The target is lipoprotein LpqH from Mycobacterium tuberculosis: MDSGPKVVIDGKDQNVTGSVVCTTAAGNVNIAIGGAATGIAAVLTDGNPPEVKSVGLGNVNGVTLGYTSGTGQGNASATKDGSHYKITGTATGVDMANPMSPVNKSFEIEVTCSTKLAAALEHHHHHH

The starting antibody Fv, with VH and VL each numbered sequentially: VH: QVQLVQSGAEVRKPGASVTVSCKTSGYTFTHYDLVWVRQAPGQGLEWMGVIFLEFNITYFAQKFKGRVTLTRDTSTSTVFMELSSLRSDDTAIYYCARTVWYIGEDGAASYLDFWGQGTLVTVSS VL: DIVMTQSPLSLPVTPGEAASISCRSSQSLLLSDGNSALDWYLQKPGQSPQLLIYLASNRFTGVPHRFSGSGSGTEFTLKISRVEAEDVGVYYCMQSLGDPTFGQGTKVEIK

In silico complex, binder last:
Amino acid sequence: MDSGPKVVIDGKDQNVTGSVVCTTAAGNVNIAIGGAATGIAAVLTDGNPPEVKSVGLGNVNGVTLGYTSGTGQGNASATKDGSHYKITGTATGVDMANPMSPVNKSFEIEVTCSTKLAAALEHHHHHH
Amino acid sequence: QVQLVQSGAEVRKPGASVTVSCKTSGYTFTHYDLVWVRQAPGQGLEWMGVIFLEFNITYFAQKFKGRVTLTRDTSTSTVFMELSSLRSDDTAIYYCARTVWYIGEDGAASYLDFWGQGTLVTVSS
Amino acid sequence: DIVMTQSPLSLPVTPGEAASISCRSSQSLLLSDGNSALDWYLQKPGQSPQLLIYLASNRFTGVPHRFSGSGSGTEFTLKISRVEAEDVGVYYCMQSLGDPTFGQGTKVEIK
């Protein structure tokens, strides 16, 4: 049910539905939201608080949006409470109608990592 | 110590194509974008186009649309500029340059903080 | 396209004197925060261009303090307070509000 994923961009809820898949590998938590085709994903460190390495928001009304740490563009921070994550910040985007005027858009992702590996994949070096 | 190192000089006949490479080092390749600028002999600077390296999106000045292609190889941190259907007035030094964005609420600016050494392309009949 | 017009196109100078180069755009380069989308570049003889000033007035790292940029909107000035022999070359302004375009260049040389 229902506290499904929440994705808000510039204050507008994107009404994303579908599964949340979280995997751990190499000291990172990889979060995929709404299936592979959405392009919505985050990479965090597995510490507490998590550090945001990257966020992809896909294409939103012709604007391809993302955040990557170390670029000097945008910002992001995350909090973790059990399996619940909240990621907020500013993503940078390229508007295909006006590529020479890149944009910043605020974003918020709230998600619960409820997907578990099946027992048949119990080795902790597996990721998903 | 940011560096942009370009491939060597090229000579071509009219109608041919040429590819110039720009290999970057000293920073994370996809964190900055790359612009191509050319300079004909005795002339000023002419902006050609940009590749947004994080997203692999390209954009060109109208004059060059249809004749220029920008591609990247992230494993070698290299951008390739191909100019096709060459004419004698394409004889120029071609530069790659690293782009820094300043993104405002309503509009953006960019500046070119590091430049390659330039590549002379000569087109002669 | 936004047209950038530089003056003068040729500027002979005596070492130790000040020099001033102007750049005018065909339309405003203002961003909403009051910065202007204008840079200055120097191309020394036989070299690639190098960034001097960005956003009209910000000196790039390592650029000598004798270089300063001013202006806003449509009119911009680059000043060299005391010209040195190493300052010879061609100076270009560039706008980046639209599809980027350069001025024609100002050749600075020692007389």
């Amino acid at each position: 049910m229902d506290s499904g994923p929440k994705v808000v961009i510039d204050g507008k809820d994107q009404n994303v539905t579908g599964s949340v898949v979280c995997t751990t590998a190499a000291g990172n938590v990889n979060i995929a939201i709404g299936g592979a085709a959405t392009g919505i994903a985050a990479v965090l460190t597995d510490g507490n608080p998590p550090e945001v390495k990257s966020v992809g928001l896909g294409n939103v009304n012709g604007v391809t949006l993302g955040y990557t740490s170390g670029t000097g563009q945008g910002n992001a921070s995350a909090t973790k409470d059990g399996s619940h994550y909240k990621i907020t910040g500013t993503a940078t985007g390229v508007d295909m109608a006006n590529p020479m005027s890149p944009v910043n858009k605020s974003f918020e992702i709230e998600v619960t990592c409820s997907t578990k590996l099946a027992a048949a994949l119990e080795h902790h070096h597996h990721h998903h | 110590q940011v560096q942009l190192v370009q491939s060597g000089a090229e000579v071509r006949k009219p109608g041919a194509s040429v590819t110039v490479s720009c290999k970057t080092s000293g920073y994370t390749f996809t964190h900055y974008d790359l612009v191509w600028v050319r300079q004909a002999p005795g002339q000023g600077l002419e902006w050609m186009g940009v590749i947004f390296l994080e997203f692999n999106i390209t954009y060109f000045a109208q004059k060059f649309k249809g004749r220029v292609t920008l591609t990247r190889d992230t494993s070698t941190s290299t951008v390739f500029m191909e100019l096709s259907s060459l004419r004698s007035d394409d004889t120029a030094i071609y530069y790659c340059a690293r782009t820094v964005w300043y993104i405002g609420e309503d509009g953006a600016a960019s500046y070119l903080d590091f430049w390659g050494q330039g590549t002379l392309v000569t087109v002669s009949s | 396209d936004i047209v950038m017009t530089q003056s003068p196109l040729s500027l002979p100078v005596t070492p130790g004197e000040a020099a001033s180069i102007s750049c005018r755009s065909s339309q405003s380069l203002l961003l909403s925060d009051g910065n202007s989308a204008l840079d200055w570049y120097l191309q020394k003889p036989g070299q690639s261009p190098q960034l001097l000033i960005y956003l009209a007035s910000n000196r790039f790292t390592g650029v000598p303090h004798r270089f300063s940029g001013s202006g806003s909107g449509t009119e911009f000035t680059l000043k060299i307070s005391r010209v040195e022999a190493e300052d010879v070359g061609v100076y270009y302004c560039m706008q980046s509000l639209g599809d980027p375009t350069f001025g024609q260049g100002t050749k600075v040389e020692i007389k």

Nothing here was measured at the bench; all structures and effects on binding are a model's predictions.

Q: What does the swap VH I57K do to the starting design?

A: Computed binding goes down sharply. I57, in CDR-H2, lies against target V94 and M96, both hydrophobic. The lysine variant has no reliable pose, so its contacts are unknown, but a charged amine is probably a poor partner for that greasy patch. The starting sequence remains the working design.

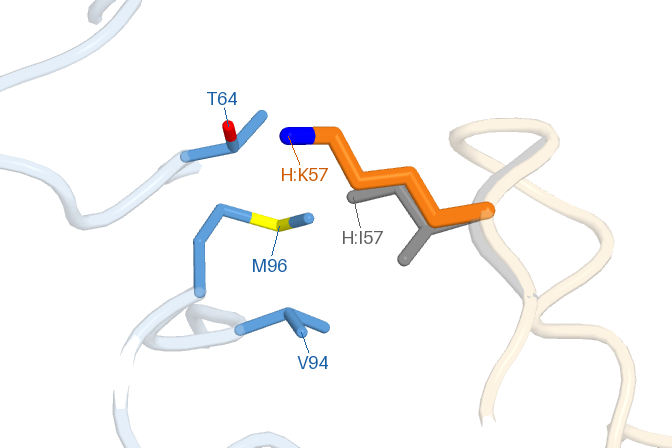
VH I57K laid onto the earlier pose near target V94 and M96, with the old side chain gray, the new one orange and target residues blue. These views use one predicted model apiece and draw its polar contacts as dashes; only those that persist from model to model count as bonds in the text.

Q: How does VH F55V, in the same loop, fare?

A: It ranks far worse. The F55 ring rests on target T64, L65 and V94, all strand residues. Valine is also hydrophobic but much shorter, and it likely cannot span the same surface. The model cannot place this variant with confidence, and F55 stays.

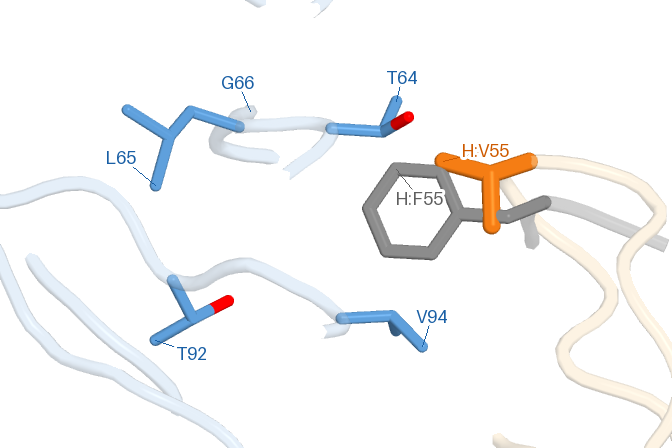
VH F55V with target T64, L65 and V94.

Q: What comes of VH I103L, in CDR-H3?

A: The variant is a poorer predicted binder. Isoleucine packs against target P102 and V103, and so does leucine, so the contacts alone do not explain the loss. The two are isomers, and isoleucine's branch close to the backbone may simply fit better here. The swap is dropped.

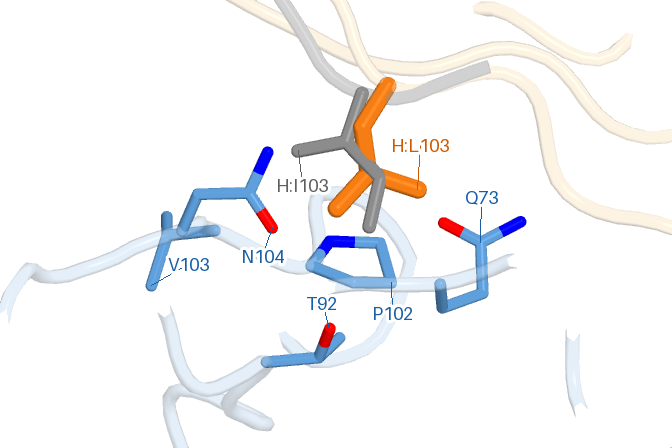
VH I103L with target P102 and V103.

Q: What happens with VH E54R, a charge reversal in CDR-H2?

A: The modelled interface improves. Glutamate forms a hydrogen bond with target T68, whereas the longer arginine bonds with target T92 instead. Both partners are uncharged threonines, whose hydroxyls can give or take a hydrogen bond, so no salt bridge is involved. Why the exchange helps is unclear from the contacts. R54 enters the working design.

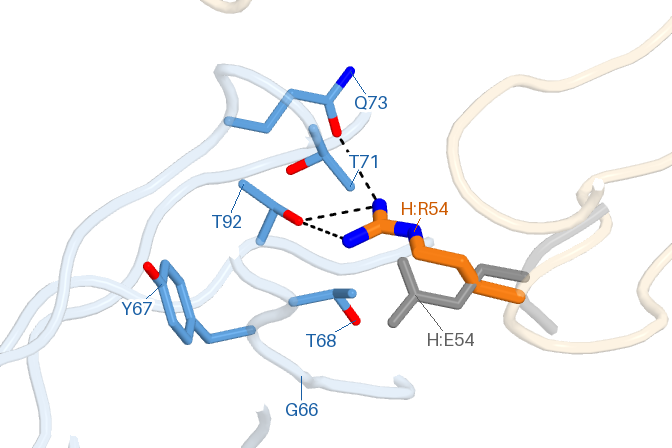
VH E54R with target T68 and T92.

Q: With R54 in place, what is the effect of VH W101Y?

A: By the score, it is far inferior. In the working design, this CDR-H3 tryptophan covers target M100 and P102. Tyrosine is still aromatic, but its single ring offers less surface, which may matter against methionine and proline. No dependable pose emerges to check that idea, and W101 is retained.

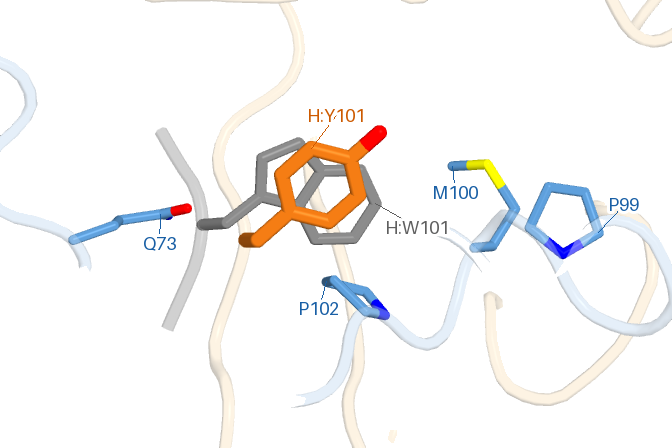
VH W101Y with target M100 and P102.

Q: How does VH I57H compare with the working design?

A: It ranks much worse. I57 now touches target T64 as well as V94 and M96, while the histidine variant's placement is uncertain. Histidine is flat, polar and usually neutral, so taken with the lysine result, this suggests that the patch favors an aliphatic side chain over a polar one, charged or not. I57 stays.

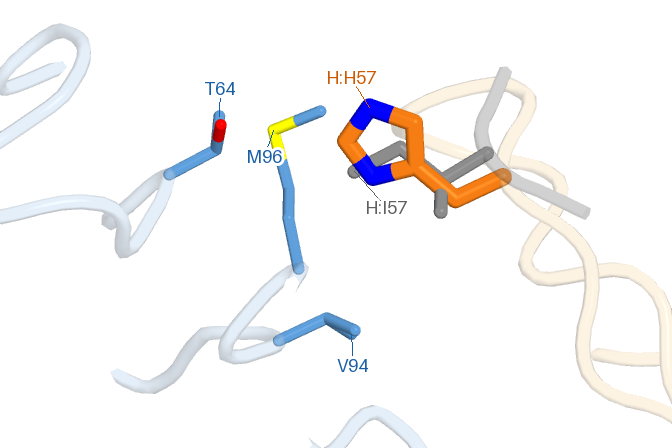
VH I57H with target T64, V94 and M96.

Q: What does VH R54K, which keeps the positive charge, do?

A: Computed binding drops steeply. Arginine bonds to target T92 through a side chain with a broad, flat polar tip. Lysine is shorter and ends in a single amine, which may not reproduce that geometry, though the pose is too uncertain to tell. Positive charge alone does not seem to explain arginine's gain, and the working design keeps R54.

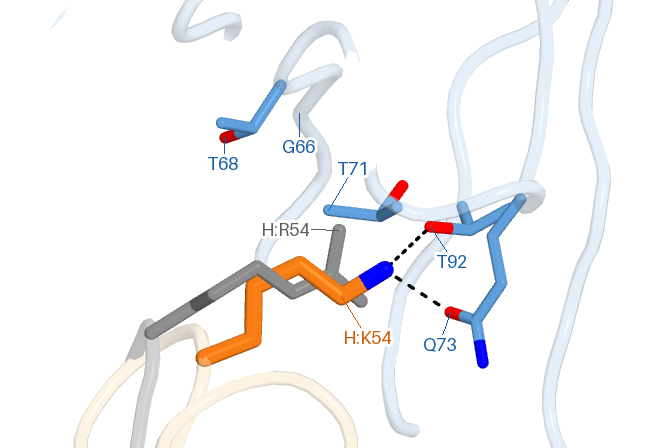
VH R54K with target T68 and T92.

Q: The next step is VH I103Y; what is the result?

A: The modelled interface deteriorates badly. In the working design, I103 nestles among target T92, P102, V103 and N104. The model finds no convincing arrangement with tyrosine, whose long, rigid ring plausibly crowds a site suited to a compact side chain. The swap is set aside.

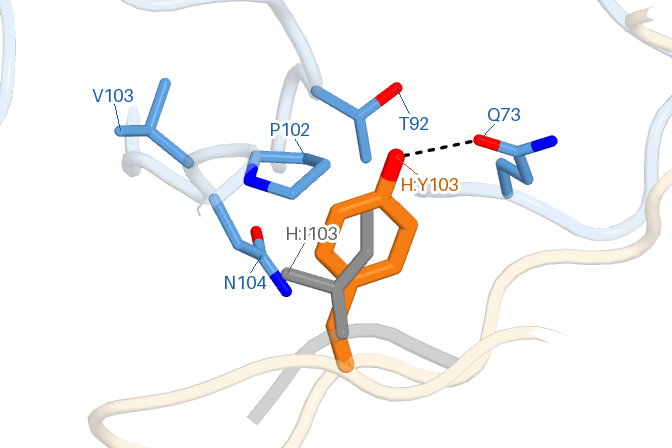
VH I103Y with target T92, P102, V103 and N104.

Q: And VH I103W?

A: This is a much poorer predicted binder too. Tryptophan brings a still larger ring system to the spot where isoleucine meets target T92, P102, V103 and N104, and its pose is likewise unresolved. With leucine also losing, the position appears to depend on shape more than on the amount of hydrophobic surface. I103 remains.

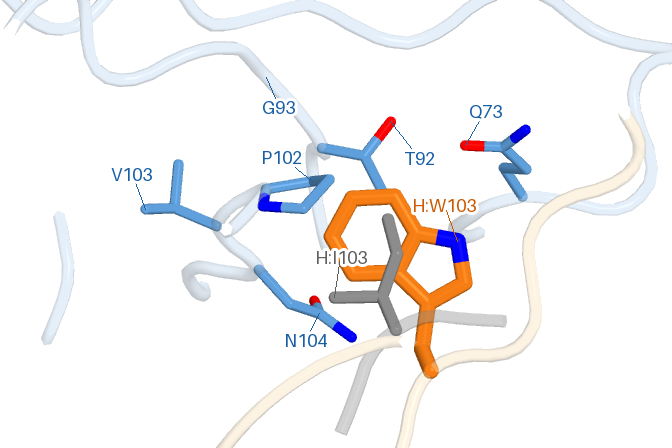
VH I103W with target T92, P102, V103 and N104.

Q: How does VH F55L turn out?

A: It is greatly inferior by the score. F55 here spreads over target T64, L65, G66, G93 and V94. Glycines have no side chain, so they leave a flat stretch on which a ring can lie. Leucine is larger than the valine tried earlier but is not planar, which may be the trouble. Its own contacts cannot be read reliably, and F55 is kept.

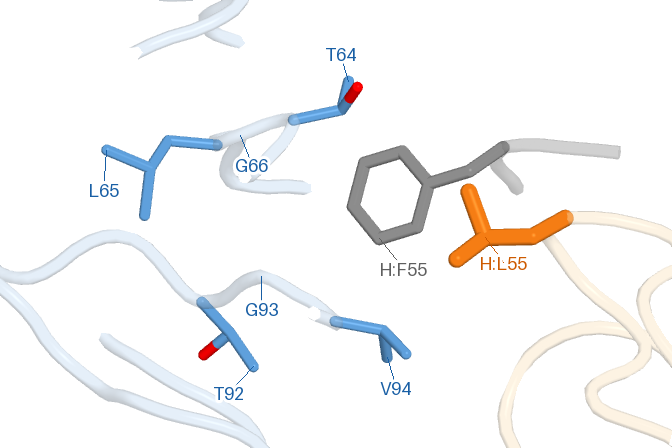
VH F55L with target T64, L65, G66, G93 and V94.

Q: What follows from VH I57D?

A: Computed binding falls a long way, and the model does not settle on a complex. Aspartate puts a short, negatively charged side chain where isoleucine meets target T64, V94 and M96. Since lysine and histidine also lose here, the likely cause is the loss of nonpolar packing, whatever the sign of the charge. The working design is unchanged.

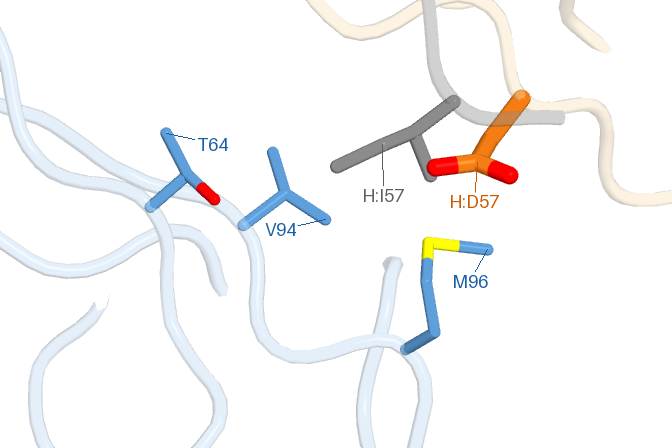
VH I57D with target T64, V94 and M96.

Q: What about VH Y59L, further along CDR-H2?

A: The variant ranks far worse. Y59 leans on P99 and M100 in a target loop, and aromatic rings generally pair well with both proline and methionine. Leucine gives up the ring and some reach, a plausible cause, although there is no trustworthy pose to confirm it. Y59 stays.

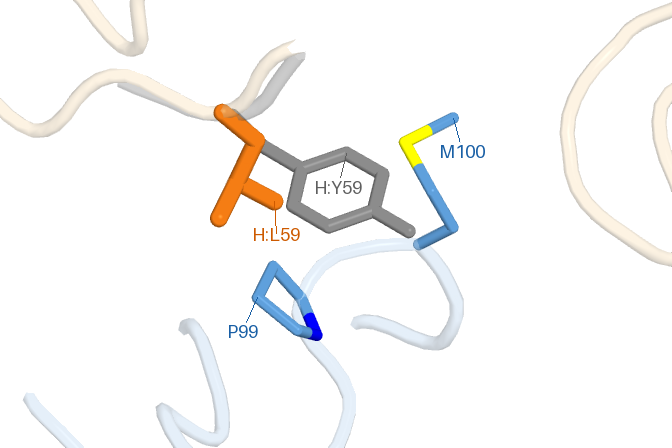
VH Y59L laid onto the earlier pose, with target P99 and M100.

Q: What does VH R54Q change?

A: It makes a better predicted binder. Glutamine gives up arginine's hydrogen bond to target T92 and bonds to target T68, as the original glutamate did. Elsewhere, VH H31 in CDR-H1 regains the hydrogen bond to the backbone of target G70 that it had at the start. Glutamine has glutamate's reach without its charge, and a neutral amide may suit these uncharged threonines better than any of the charged residues tried. Q54 replaces R54 in the working design.

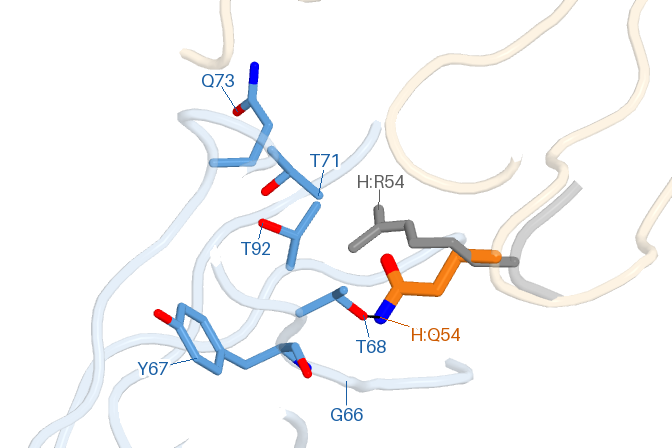
VH R54Q with target T68 and T92.

Q: How does VL P100H, in CDR-L3, perform?

A: Computed binding goes up. Proline touches target M100, and histidine touches the same residue, so no new partner accounts for the gain. The imidazole ring may sit better against the methionine, or removing proline may let the loop adjust; both are inferences. VL H100 is carried forward alongside VH Q54.

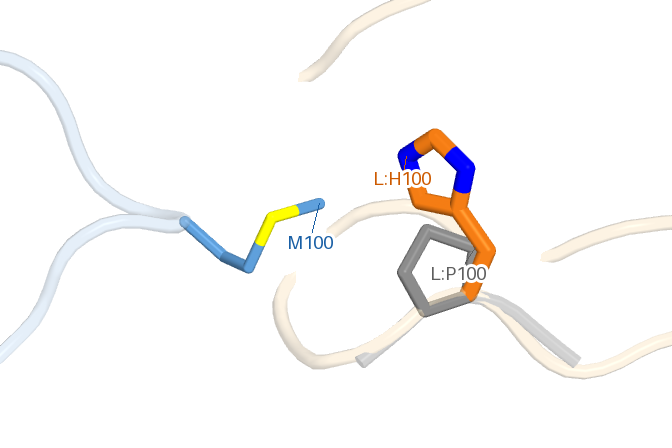
VL P100H with target M100.

Q: What does VH F55L do on this updated working design?

A: The modelled interface deteriorates, though less severely than when this swap was tried before, and this time there is a pose to read. Phenylalanine covers target T64, L65, G66 and V94, while leucine holds on only to V94. That supports the idea that the ring is needed to reach across to the T64–G66 stretch. F55 is retained.

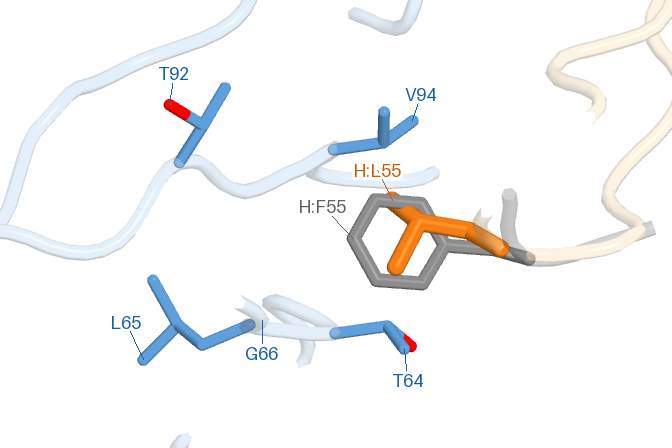
VH F55L with target T64, L65, G66 and V94.

Q: And VH W101Y on that same working design?

A: It ranks worse, by a smaller margin than on the R54 design. W101 packs against target M100 and P102, and its backbone forms a hydrogen bond with target Q73. Tyrosine keeps P102 but loses both M100 and that bond. Because the bond comes from the backbone, its loss suggests that the smaller ring also lets CDR-H3 shift. W101 stays.

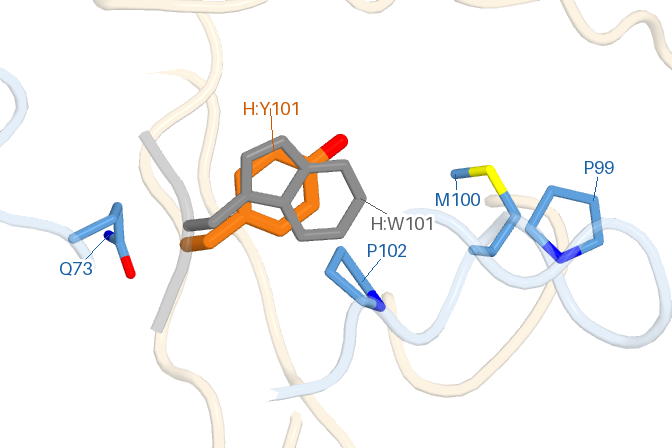
VH W101Y with target Q73, M100 and P102.

Q: Which design comes out best overall?

A: The one carrying VH E54Q, reached by way of arginine, and VL P100H. It ranks far better than the start, and its predicted interface is a confident one.

Its sequence is: VH: QVQLVQSGAEVRKPGASVTVSCKTSGYTFTHYDLVWVRQAPGQGLEWMGVIFLQFNITYFAQKFKGRVTLTRDTSTSTVFMELSSLRSDDTAIYYCARTVWYIGEDGAASYLDFWGQGTLVTVSS VL: DIVMTQSPLSLPVTPGEAASISCRSSQSLLLSDGNSALDWYLQKPGQSPQLLIYLASNRFTGVPHRFSGSGSGTEFTLKISRVEAEDVGVYYCMQSLGDHTFGQGTKVEIK

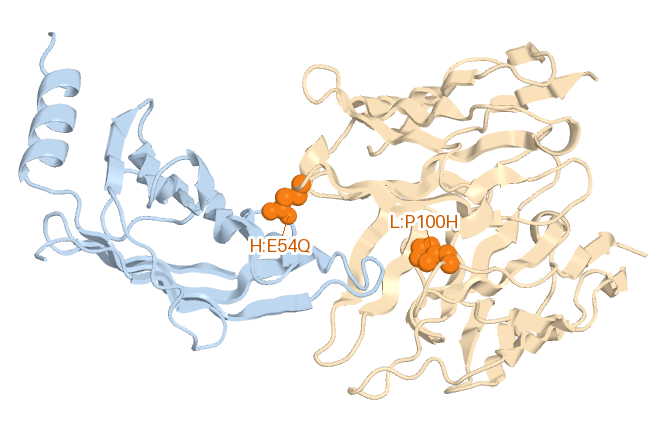
The whole final complex, with the target pale blue, the binder pale orange and the side chains changed from the start, VH Q54 and VL H100, as orange spheres.

Q: What does this target want from a binder?

A: The predictions favor closely fitted hydrophobic packing on two neighboring areas. On the target surface formed by T64, L65, G66, V94 and M96, they favor a flat ring at VH F55 and an aliphatic side chain at VH I57. Around target P99, M100 and P102, they favor aromatics: tyrosine at VH 59, tryptophan at VH 101 and histidine over proline at VL 100. Beside target P102, V103 and N104, isoleucine is the best residue tried at VH 103. For the polar contact, they favor a neutral glutamine at VH 54, bonded to target T68. VH H31, W47, F52 and A108 also touch the target, but no step tests them.

The predictions argue against polar or charged residues at VH 57, lysine at VH 54, smaller side chains at VH 55, 59 and 101, and bulky rings at VH 103. Even conservative swaps, such as leucine for isoleucine or tyrosine for tryptophan, lower computed binding on this surface.